Q: What is the starting design, and how does it sit on its target?

A: It is an antibody Fv against a stalk domain-containing protein from Paenibacillus. Structures and binding changes alike are computed predictions, not measurements.

Q: Take these sequences, numbered sequentially along each chain.

Target: MYNDKSLIYTHQPAFLGVNDLLYCPVKDLATALGAGISLKERQVVLSLKNKQTTVDLDSKDVLIQDGVVYVPVKAIVLKLGF

Starting Fv: VH: QVQLQQSGADLVRPGASVKLSCTASGFTFTRYDIHWVKQRPEQGLEWIGRIFALRGDTKYAPKFQDKATLTADTSSNTAYLQLSSLTSEDTAVYYCGRTIGPPSWGQGTTLTVSS VL: DIVMTQSQKLMSTSVGDRVSITCKASQIVDDNLAWYQQKPGQSPKPLIYLVSIRNTGVPDRFTGSGSGTDFTLTINNVQSDDLADYFCLQEGKYTVTFGAGTKLELK

Backbone model:
């Protein structure tokens, strides 16, 4: 479970990652979308209204730098119905 | 199946330099930080630094800023720790590792600096 | 720098017991807190990462908990194979820091 009191050390907010896909911190994306976020086992779960998506921490769709989990913005946004 | 294979033990003289290697398999090398850690008997674990190979970005603990140089070769999925101006204080086991997503560490490389 | 303190350097226990090993941070840390097990002559073995996620192959009798500055590794039904040193680790933007360790031994 991410703790919003201590989630942010100064980190890079968004950047182009592998294959020039836009990545941003998963917590920042959840906040921007108004989505709930939780960590269950090895998955980050994002939920909005009645939609839900998961991202496995060992997934090739994840970048992890300085302990911050980055996710592909477009893929997550589409899965949550935007 | 995530694996980090480290180079073998090394015996070097004071004043020399050494380059230790850490080859990754079973995951995409450029998606994670590779950390380096020093362990001496009675001293516990000390973080040396980390490299994020996708961007070539490095960070070092202050104690190691002038001692260690981290590099990576994305074509061989290999991270390197170079230690310079070796002294007896550099005699230790050195580990490379990944801390998240999920964690995995190499088997360690024993470095002996002998006068 | 964030200092990670493990106030118990040595803990004695019996097989079947429940043991709690604590780690305190000098300032609030985010959820990048991990626990490692190490036996003599072996590399550190990851047990728990992101406070509470068990690493692959780690038995469910190992649990992690905590937030803010206070974190706990709990071992239920201690086995003889669990006798080892246990370290916490926090990962921040600038540095990674380790606790000094807690050695778990049989009474």
């Amino acid at each position: 479970m991410y703790n919003d009191k201590s989630l942010i050390y100064t980190h890079q907010p968004a950047f182009l990652g592998v294959n020039d896909l836009l990545y941003c911190p998963v917590k920042d994306l959840a906040t921007a979308l108004g989505a709930g976020i939780s960590l269950k086992e090895r998955q980050v779960v994002l939920s909005l209204k009645n939609k839900q998506t998961t991202v496995d921490l060992d997934s090739k769709d994840v970048l992890i730098q300085d302990g911050v989990v980055y996710v592909p913005v477009k893929a997550i946004v589409l899965k949550l119905g935007f | 199946q995530v694996q980090l294979q480290q180079s073998g033990a090394d015996l070097v003289r004071p004043g020399a330099s050494v380059k230790l290697s850490c080859t990754a398999s079973g995951f995409t090398f450029t998606r994670y930080d590779i950390h380096w850690v020093k362990q001496r008997p009675e001293q516990g674990l000390e973080w040396i630094g980390r490299i994020f190979a996708l961007r070539g970005d490095t960070k070092y603990a202050p104690k190691f800023q002038d001692k260690a140089t981290l590099t990576a070769d994305t074509s061989s999925n290999t991270a390197y720790l170079q230690l310079s101006s070796l002294t007896s204080e550099d005699t230790a086991v050195y580990y490379c590792g990944r801390t998240i997503g999920p964690p995995s560490w190499g088997q360690g490389t024993t470095l002996t600096v002998s006068s | 720098d964030i200092v990670m303190t493990q106030s118990q350097k040595l803990m004695s226990t019996s097989v079947g017991d429940r043991v709690s090993i604590t780690c305190k941070a000098s300032q609030i840390v985010d959820d990048n807190l991990a626990w490692y097990q190490q036996k003599p002559g072996q590399s550190p073995k990851p047990l728990i990462y992101l406070v509470s996620i068990r690493n692959t192959g780690v038995p469910d009798r190992f649990t992690g908990s905590g937030s803010g500055t206070d974190f706990t590794l709990t071992i239920n039904n201690v086995q003889s194979d669990d006798l080892a040193d246990y370290f916490c680790l926090q990962e921040g933007k600038y540095t990674v820091t380790f606790g000094a360790g807690t050695k778990l031994e049989l009474k």

Which residues meet?

A: Heavy-chain R31 and D33 hydrogen-bond, backbone to backbone, with I64 in the target's L63–Q65 strand, and heavy-chain F52 rests against Q65. Heavy-chain R50 and K59 form salt bridges with target D66, and heavy-chain R98 with target D58. Light-chain N32 and E91 hydrogen-bond to the target's G67 backbone, while light-chain L50 and I53 cover target L39. This design is the first template, meaning the best so far, on which each mutant is built.

Q: Does heavy-chain D33->L + light-chain E91->Y retain, exceed or fall short of the template's predicted binding?

A: It falls short, with no reliable pose. In the template, these side chains in CDR-H1 and CDR-L3 hydrogen-bond to the target backbone at D66 and G67. Leucine cannot do that and tyrosine is much bulkier, so either could disturb the fit.

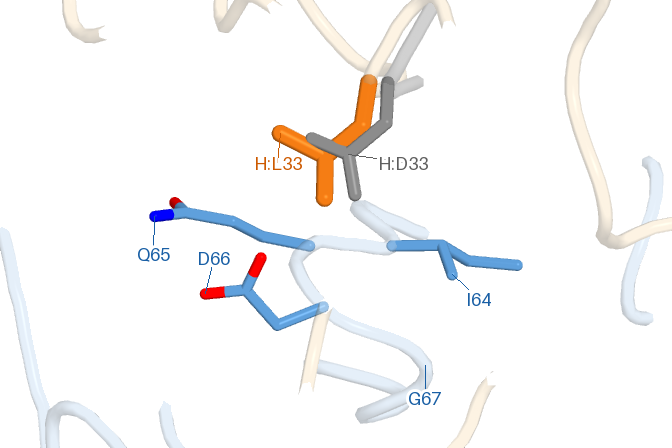
Heavy-chain D33->L laid onto the template's pose near target I64–G67, with the old side chain gray, the new one orange and target residues blue. Dashes in these pictures mark polar contacts in a single prediction; the text counts only contacts that most of the models share.

Q: My colleague expects heavy-chain F52->Y + light-chain Y49->E to bind more poorly than the template. Is that so?

A: Yes, the prediction agrees, though the pose is uncertain. The first mutation adds a hydroxyl to the CDR-H2 ring lying against target Q65. The second replaces a framework ring that grazes target R42 and L57 with a charge. Their effects cannot be separated.

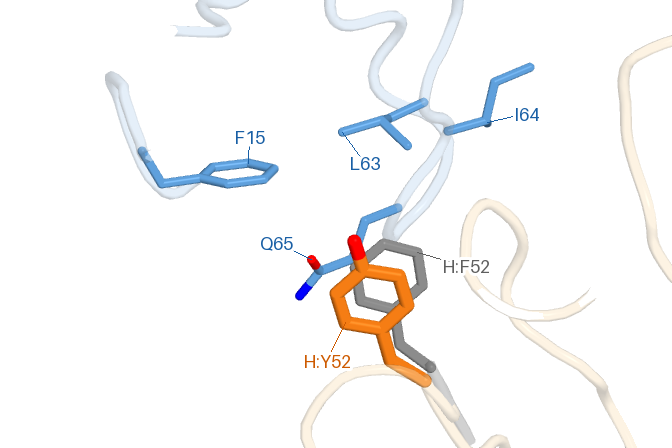
Heavy-chain F52->Y laid onto the template's pose, with target F15, L63, I64 and Q65.

Q: Is heavy-chain F52->Y + R98->K bad news for binding?

A: Yes, it is predicted to bind less well, again without a trustworthy pose. Lysine keeps the charge of CDR-H3's R98 but may not reproduce its salt bridge to target D58. The recurring tyrosine is also suspect, although it never appears alone.

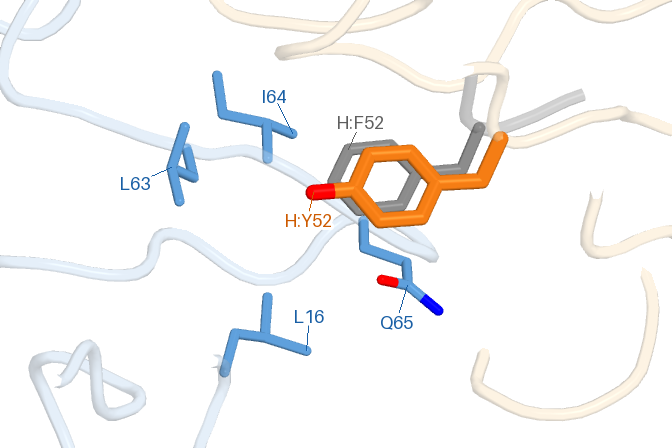
Heavy-chain F52->Y beside target L16, L63, I64 and Q65.

Q: Is light-chain V29->I + I53->V likely to hurt the interaction?

A: No, predicted binding stays about the same. Light-chain position 29, in CDR-L1, has no lasting target contact either way. In CDR-L2, the smaller valine still meets target L39 and E41 and adds R42, so the trim seems tolerated. The template stays.

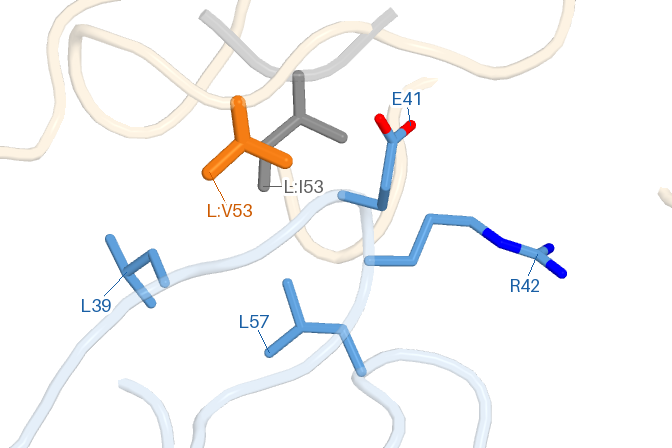
Light-chain I53->V with target L39, E41, R42 and L57.

Q: After heavy-chain R31->H + P102->E + light-chain K93->P, does binding go down?

A: No, it is predicted to go up, and this becomes the template. Heavy-chain H31 loses arginine's hydrogen bond to target Y23 but keeps those to the K60 and I64 backbone and adds one to V62. In CDR-H3, E102 hydrogen-bonds through its backbone to target D58, which proline, lacking an amide hydrogen, only leaned on. Light-chain P93 gives up lysine's bond to target T10. The new backbone bonds may outweigh the losses, but no single mutation can be credited.

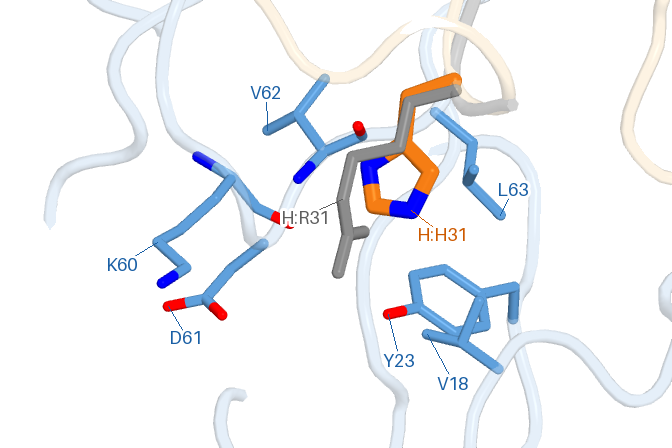
Heavy-chain R31->H with target V18, Y23 and K60–L63.

Q: Does heavy-chain F52->N + light-chain L50->Q match, beat or trail the template?

A: It trails far behind in predicted binding, and no dependable pose emerges. Heavy-chain F52 covers target L63 and Q65, and light-chain L50 covers target L39. Polar amides are probably poor partners for those leucines.

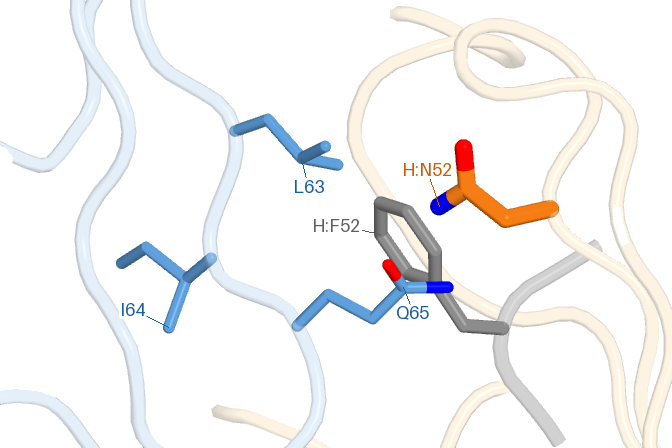
Heavy-chain F52->N near target L63, I64 and Q65.

Q: Is my colleague right to expect weaker binding from heavy-chain R50->Y + light-chain L50->T?

A: Yes, much weaker in the prediction, with the placement unresolved. Tyrosine cannot replace the salt bridge from heavy-chain R50, in CDR-H2, to target D66. Threonine offers target L39 less nonpolar surface than leucine does. Either loss could matter.

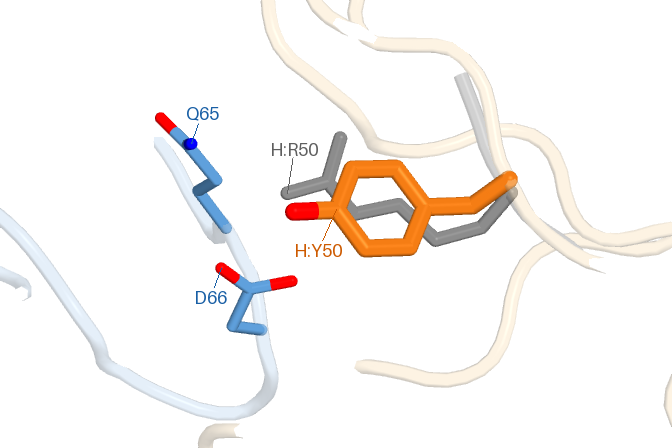
Heavy-chain R50->Y laid onto the template's pose by target Q65 and D66.

Q: Does heavy-chain R98->D + E102->S spell trouble?

A: Yes, predicted binding drops sharply, leaving no credible pose. Both template residues engage target D58. Serine could in principle keep the backbone bond, but aspartate turns a salt bridge into a meeting of negative charges, a plausible cause.

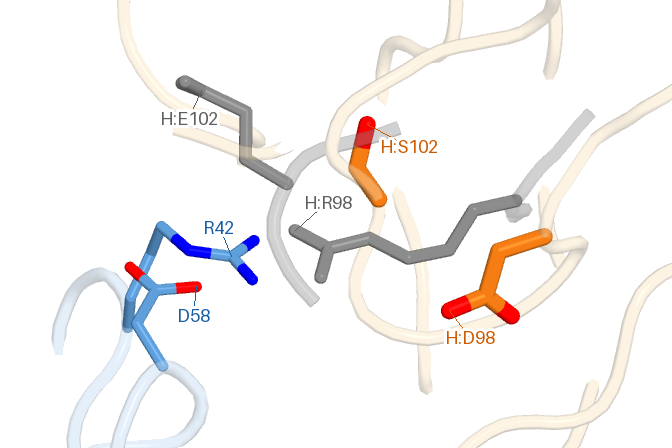
Heavy-chain R98->D + E102->S with target R42 and D58.

Q: Would light-chain Y49->F + L50->F harm the interaction?

A: No, it should help, according to the prediction, and both mutations are carried forward. Light-chain F49 packs against target R42 and L57, which tyrosine only brushed. Light-chain F50 keeps target L39 and also reaches L57 and V69. The rings appear to cover this largely hydrophobic patch more fully. Heavy-chain E102 also gains a salt bridge to target R42, although it now lies near the like-charged D58.

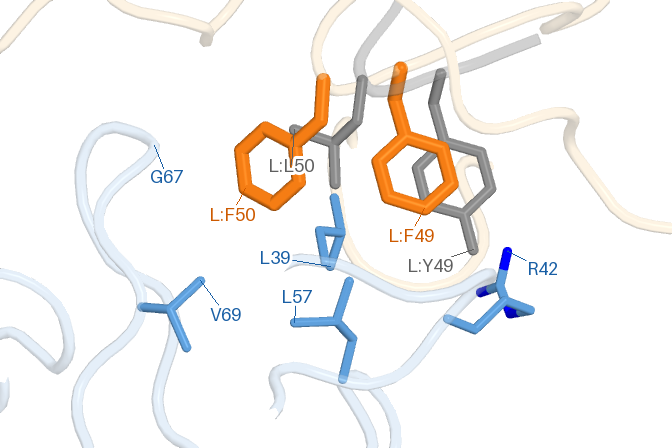
Light-chain Y49->F + L50->F with target L39, R42, L57, G67 and V69.

Q: Does binding fall after heavy-chain Y32->F + R55->V + G101->A?

A: Yes, it falls in the prediction. Heavy-chain F32 still touches target I64 but lacks the hydroxyl that bonded to the L57 backbone. In CDR-H2, V55 loses arginine's contact with target F15 and its hydrogen bond to Q65. Heavy-chain A101 now meets target L57, apparently too little compensation.

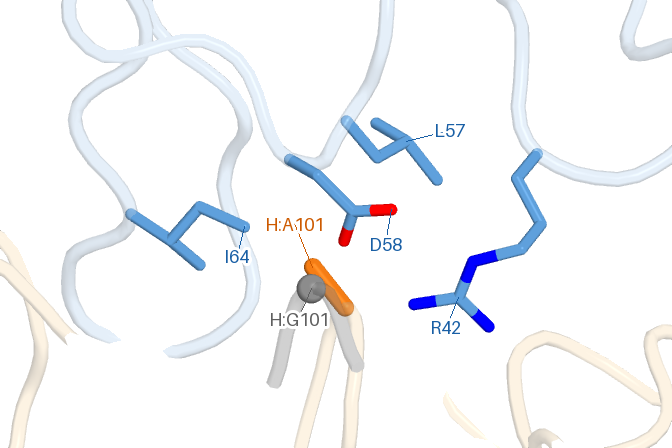
Heavy-chain G101->A among target R42, L57, D58 and I64.

Q: Where does heavy-chain D33->N + light-chain G92->S stand against the template?

A: It falls short in predicted binding. Asparagine removes a negative charge near target D66 and keeps the hydrogen bond to that residue's backbone, but the backbone pairing with target I64 disappears. That loss may outweigh the relief. Light-chain S92, in CDR-L3, only skims target D66, as glycine did.

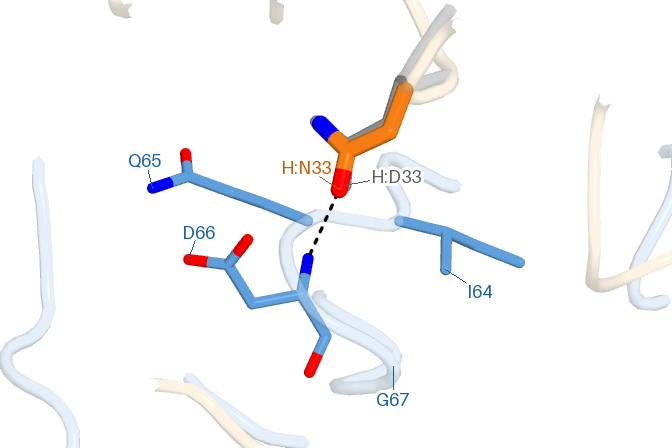
Heavy-chain D33->N alongside target I64–G67.

Q: My colleague thinks heavy-chain D57->N + light-chain G92->S weakens binding. Do you agree?

A: No, it is predicted to bind more strongly and becomes the template. In CDR-H2, N57 hydrogen-bonds to target Q65, which aspartate scarcely touched in the outgoing template. An amide can both donate and accept, which may suit glutamine. Heavy-chain F52 also gains contact with target I64. Light-chain S92 remains marginal and was in the previous mutant too, so asparagine is the likelier contributor, though it is not tested alone.

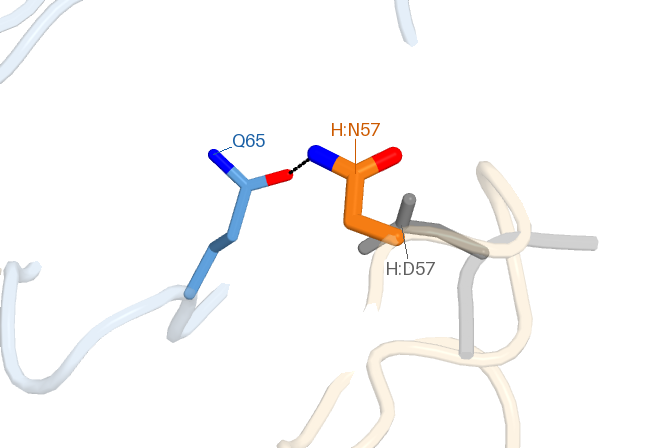
Heavy-chain D57->N next to target Q65.

Q: Is light-chain D30->F + D31->N bad news?

A: Yes, modelled binding weakens. Both CDR-L1 aspartates form salt bridges with K27, on a target helix, and D31 also touches target M1. Phenylalanine finds target Y9 instead, while asparagine holds no stable contact. The added packing probably cannot repay the lost charge pairing.

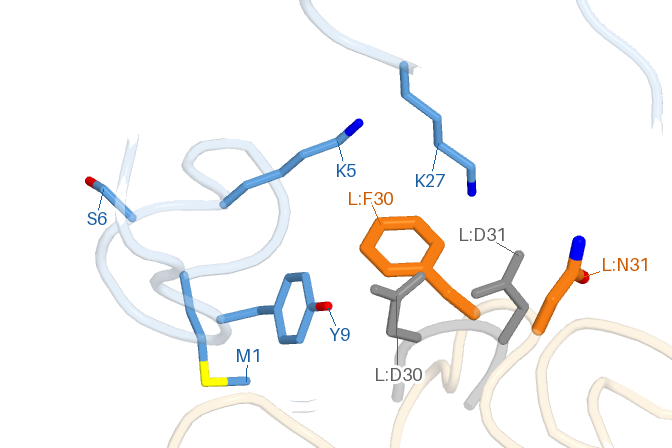
Light-chain D30->F + D31->N with target M1, K5, S6, Y9 and K27.

Q: Is heavy-chain F52->I + light-chain I53->L likely to hurt?

A: Yes, badly, in a prediction that settles on no clear pose. Heavy-chain F52 spans target L63, I64 and Q65, and branched isoleucine may not match its flat ring. The light-chain mutation reshapes a contact with target L39 and E41. Valine seemed acceptable there, but that does not clear leucine.

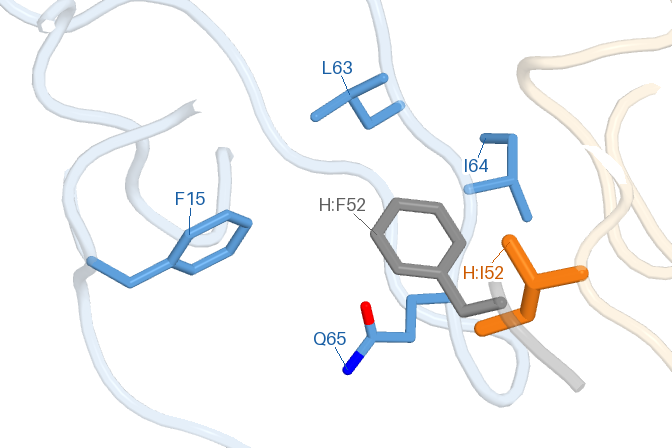
Heavy-chain F52->I with target F15, L63, I64 and Q65.

Q: After heavy-chain D33->W + R98->S, does binding decline?

A: Yes, predicted binding declines steeply, and the pose is unreliable. Tryptophan puts a large ring where aspartate fits against target I64–D66, so crowding is plausible. Serine also gives up the salt bridge to target D58.

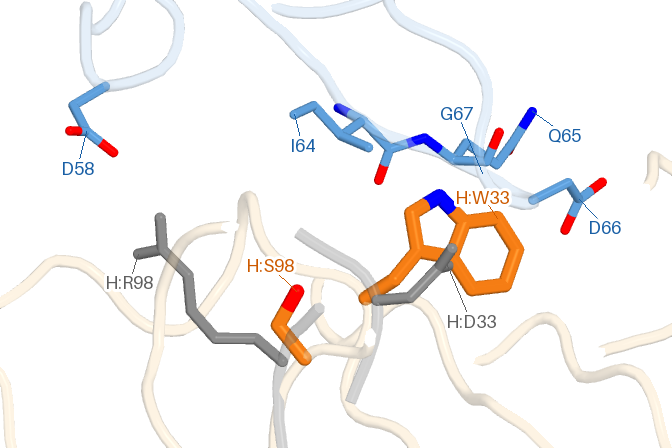
Heavy-chain D33->W + R98->S laid onto the template's pose, with target D58 and I64–G67.

Q: Does heavy-chain R55->Y + light-chain E91->N keep, improve or reduce binding?

A: It greatly reduces predicted binding. Heavy-chain Y55 stays against target F15 but trades the hydrogen bond to Q65 for one to the L16 backbone. Light-chain N91, shorter than glutamate, loses the bond to the target's G67 backbone. Heavy-chain F52 and L54 also lose contact with target I64 and L63, suggesting a looser hold on the strand.

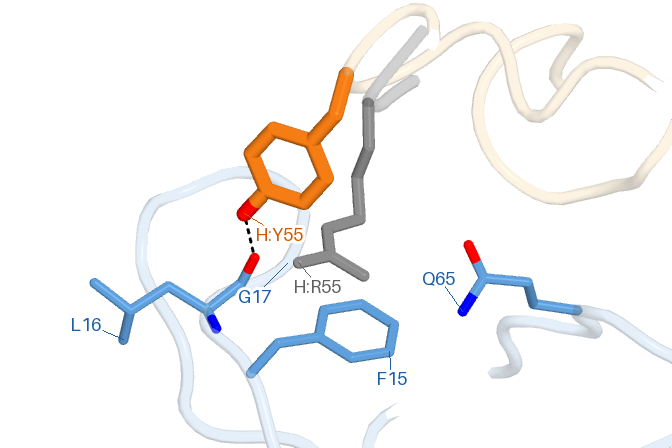
Heavy-chain R55->Y with target F15, L16, G17 and Q65.

Q: My colleague expects poorer binding from heavy-chain F52->L + R55->F. Is that your reading?

A: Yes, the prediction is far poorer. Heavy-chain L52 keeps only target Q65, losing L63 and I64. Heavy-chain F55 retains target F15 but cannot hydrogen-bond to Q65, and heavy-chain H31 lets go of target K60. Nonpolar character alone seems insufficient here.

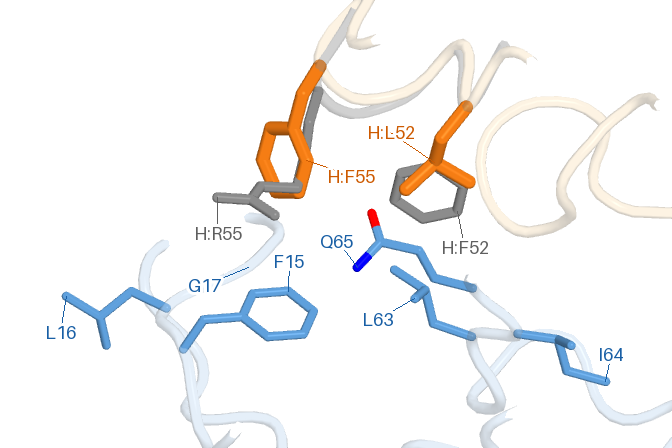
Heavy-chain F52->L + R55->F with target F15–G17 and L63–Q65.

Q: Which design comes out best overall?

A: The one carrying heavy-chain R31->H + D57->N + P102->E and light-chain Y49->F + L50->F + G92->S + K93->P. It is predicted to bind far better than the start, with moderate confidence in its interface.

Final Fv: VH: QVQLQQSGADLVRPGASVKLSCTASGFTFTHYDIHWVKQRPEQGLEWIGRIFALRGNTKYAPKFQDKATLTADTSSNTAYLQLSSLTSEDTAVYYCGRTIGEPSWGQGTTLTVSS VL: DIVMTQSQKLMSTSVGDRVSITCKASQIVDDNLAWYQQKPGQSPKPLIFFVSIRNTGVPDRFTGSGSGTDFTLTINNVQSDDLADYFCLQESPYTVTFGAGTKLELK

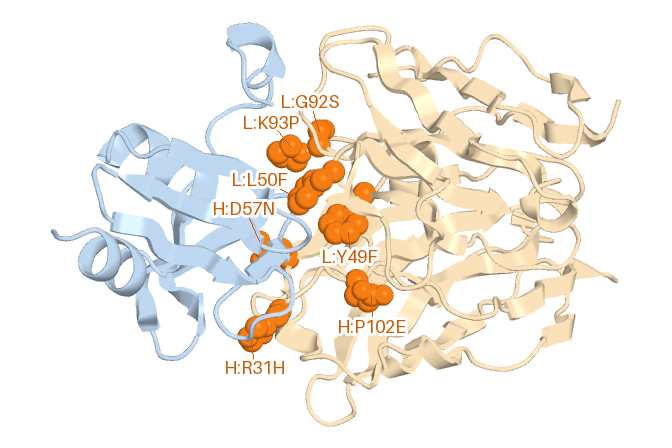
The whole final complex, with the target pale blue, the binder pale orange and side chains that differ from the start as orange spheres.

Q: What does this target want from a binder?

A: The predictions favor a close fit along target L63–G67. That means backbone pairing from heavy-chain H31 and D33, phenylalanine at heavy-chain 52, hydrogen bonds to Q65 from heavy-chain R55 and N57, and light-chain E91 reaching the G67 backbone. Beside this, the target's L39 and L57 patch suits phenylalanines at light-chain 49 and 50.

They also favor complementary charges: heavy-chain R50 for target D66, heavy-chain R98 for target D58, heavy-chain E102 for target R42, and light-chain D30 and D31 for target K27.

Since mutations always come in groups, individual preferences are inferences. On that basis, the predictions argue against polar residues at light-chain 50, removing the salt bridges to target D58, D66 or K27, and replacing heavy-chain D33, F52, R55 or R98, even with close relatives.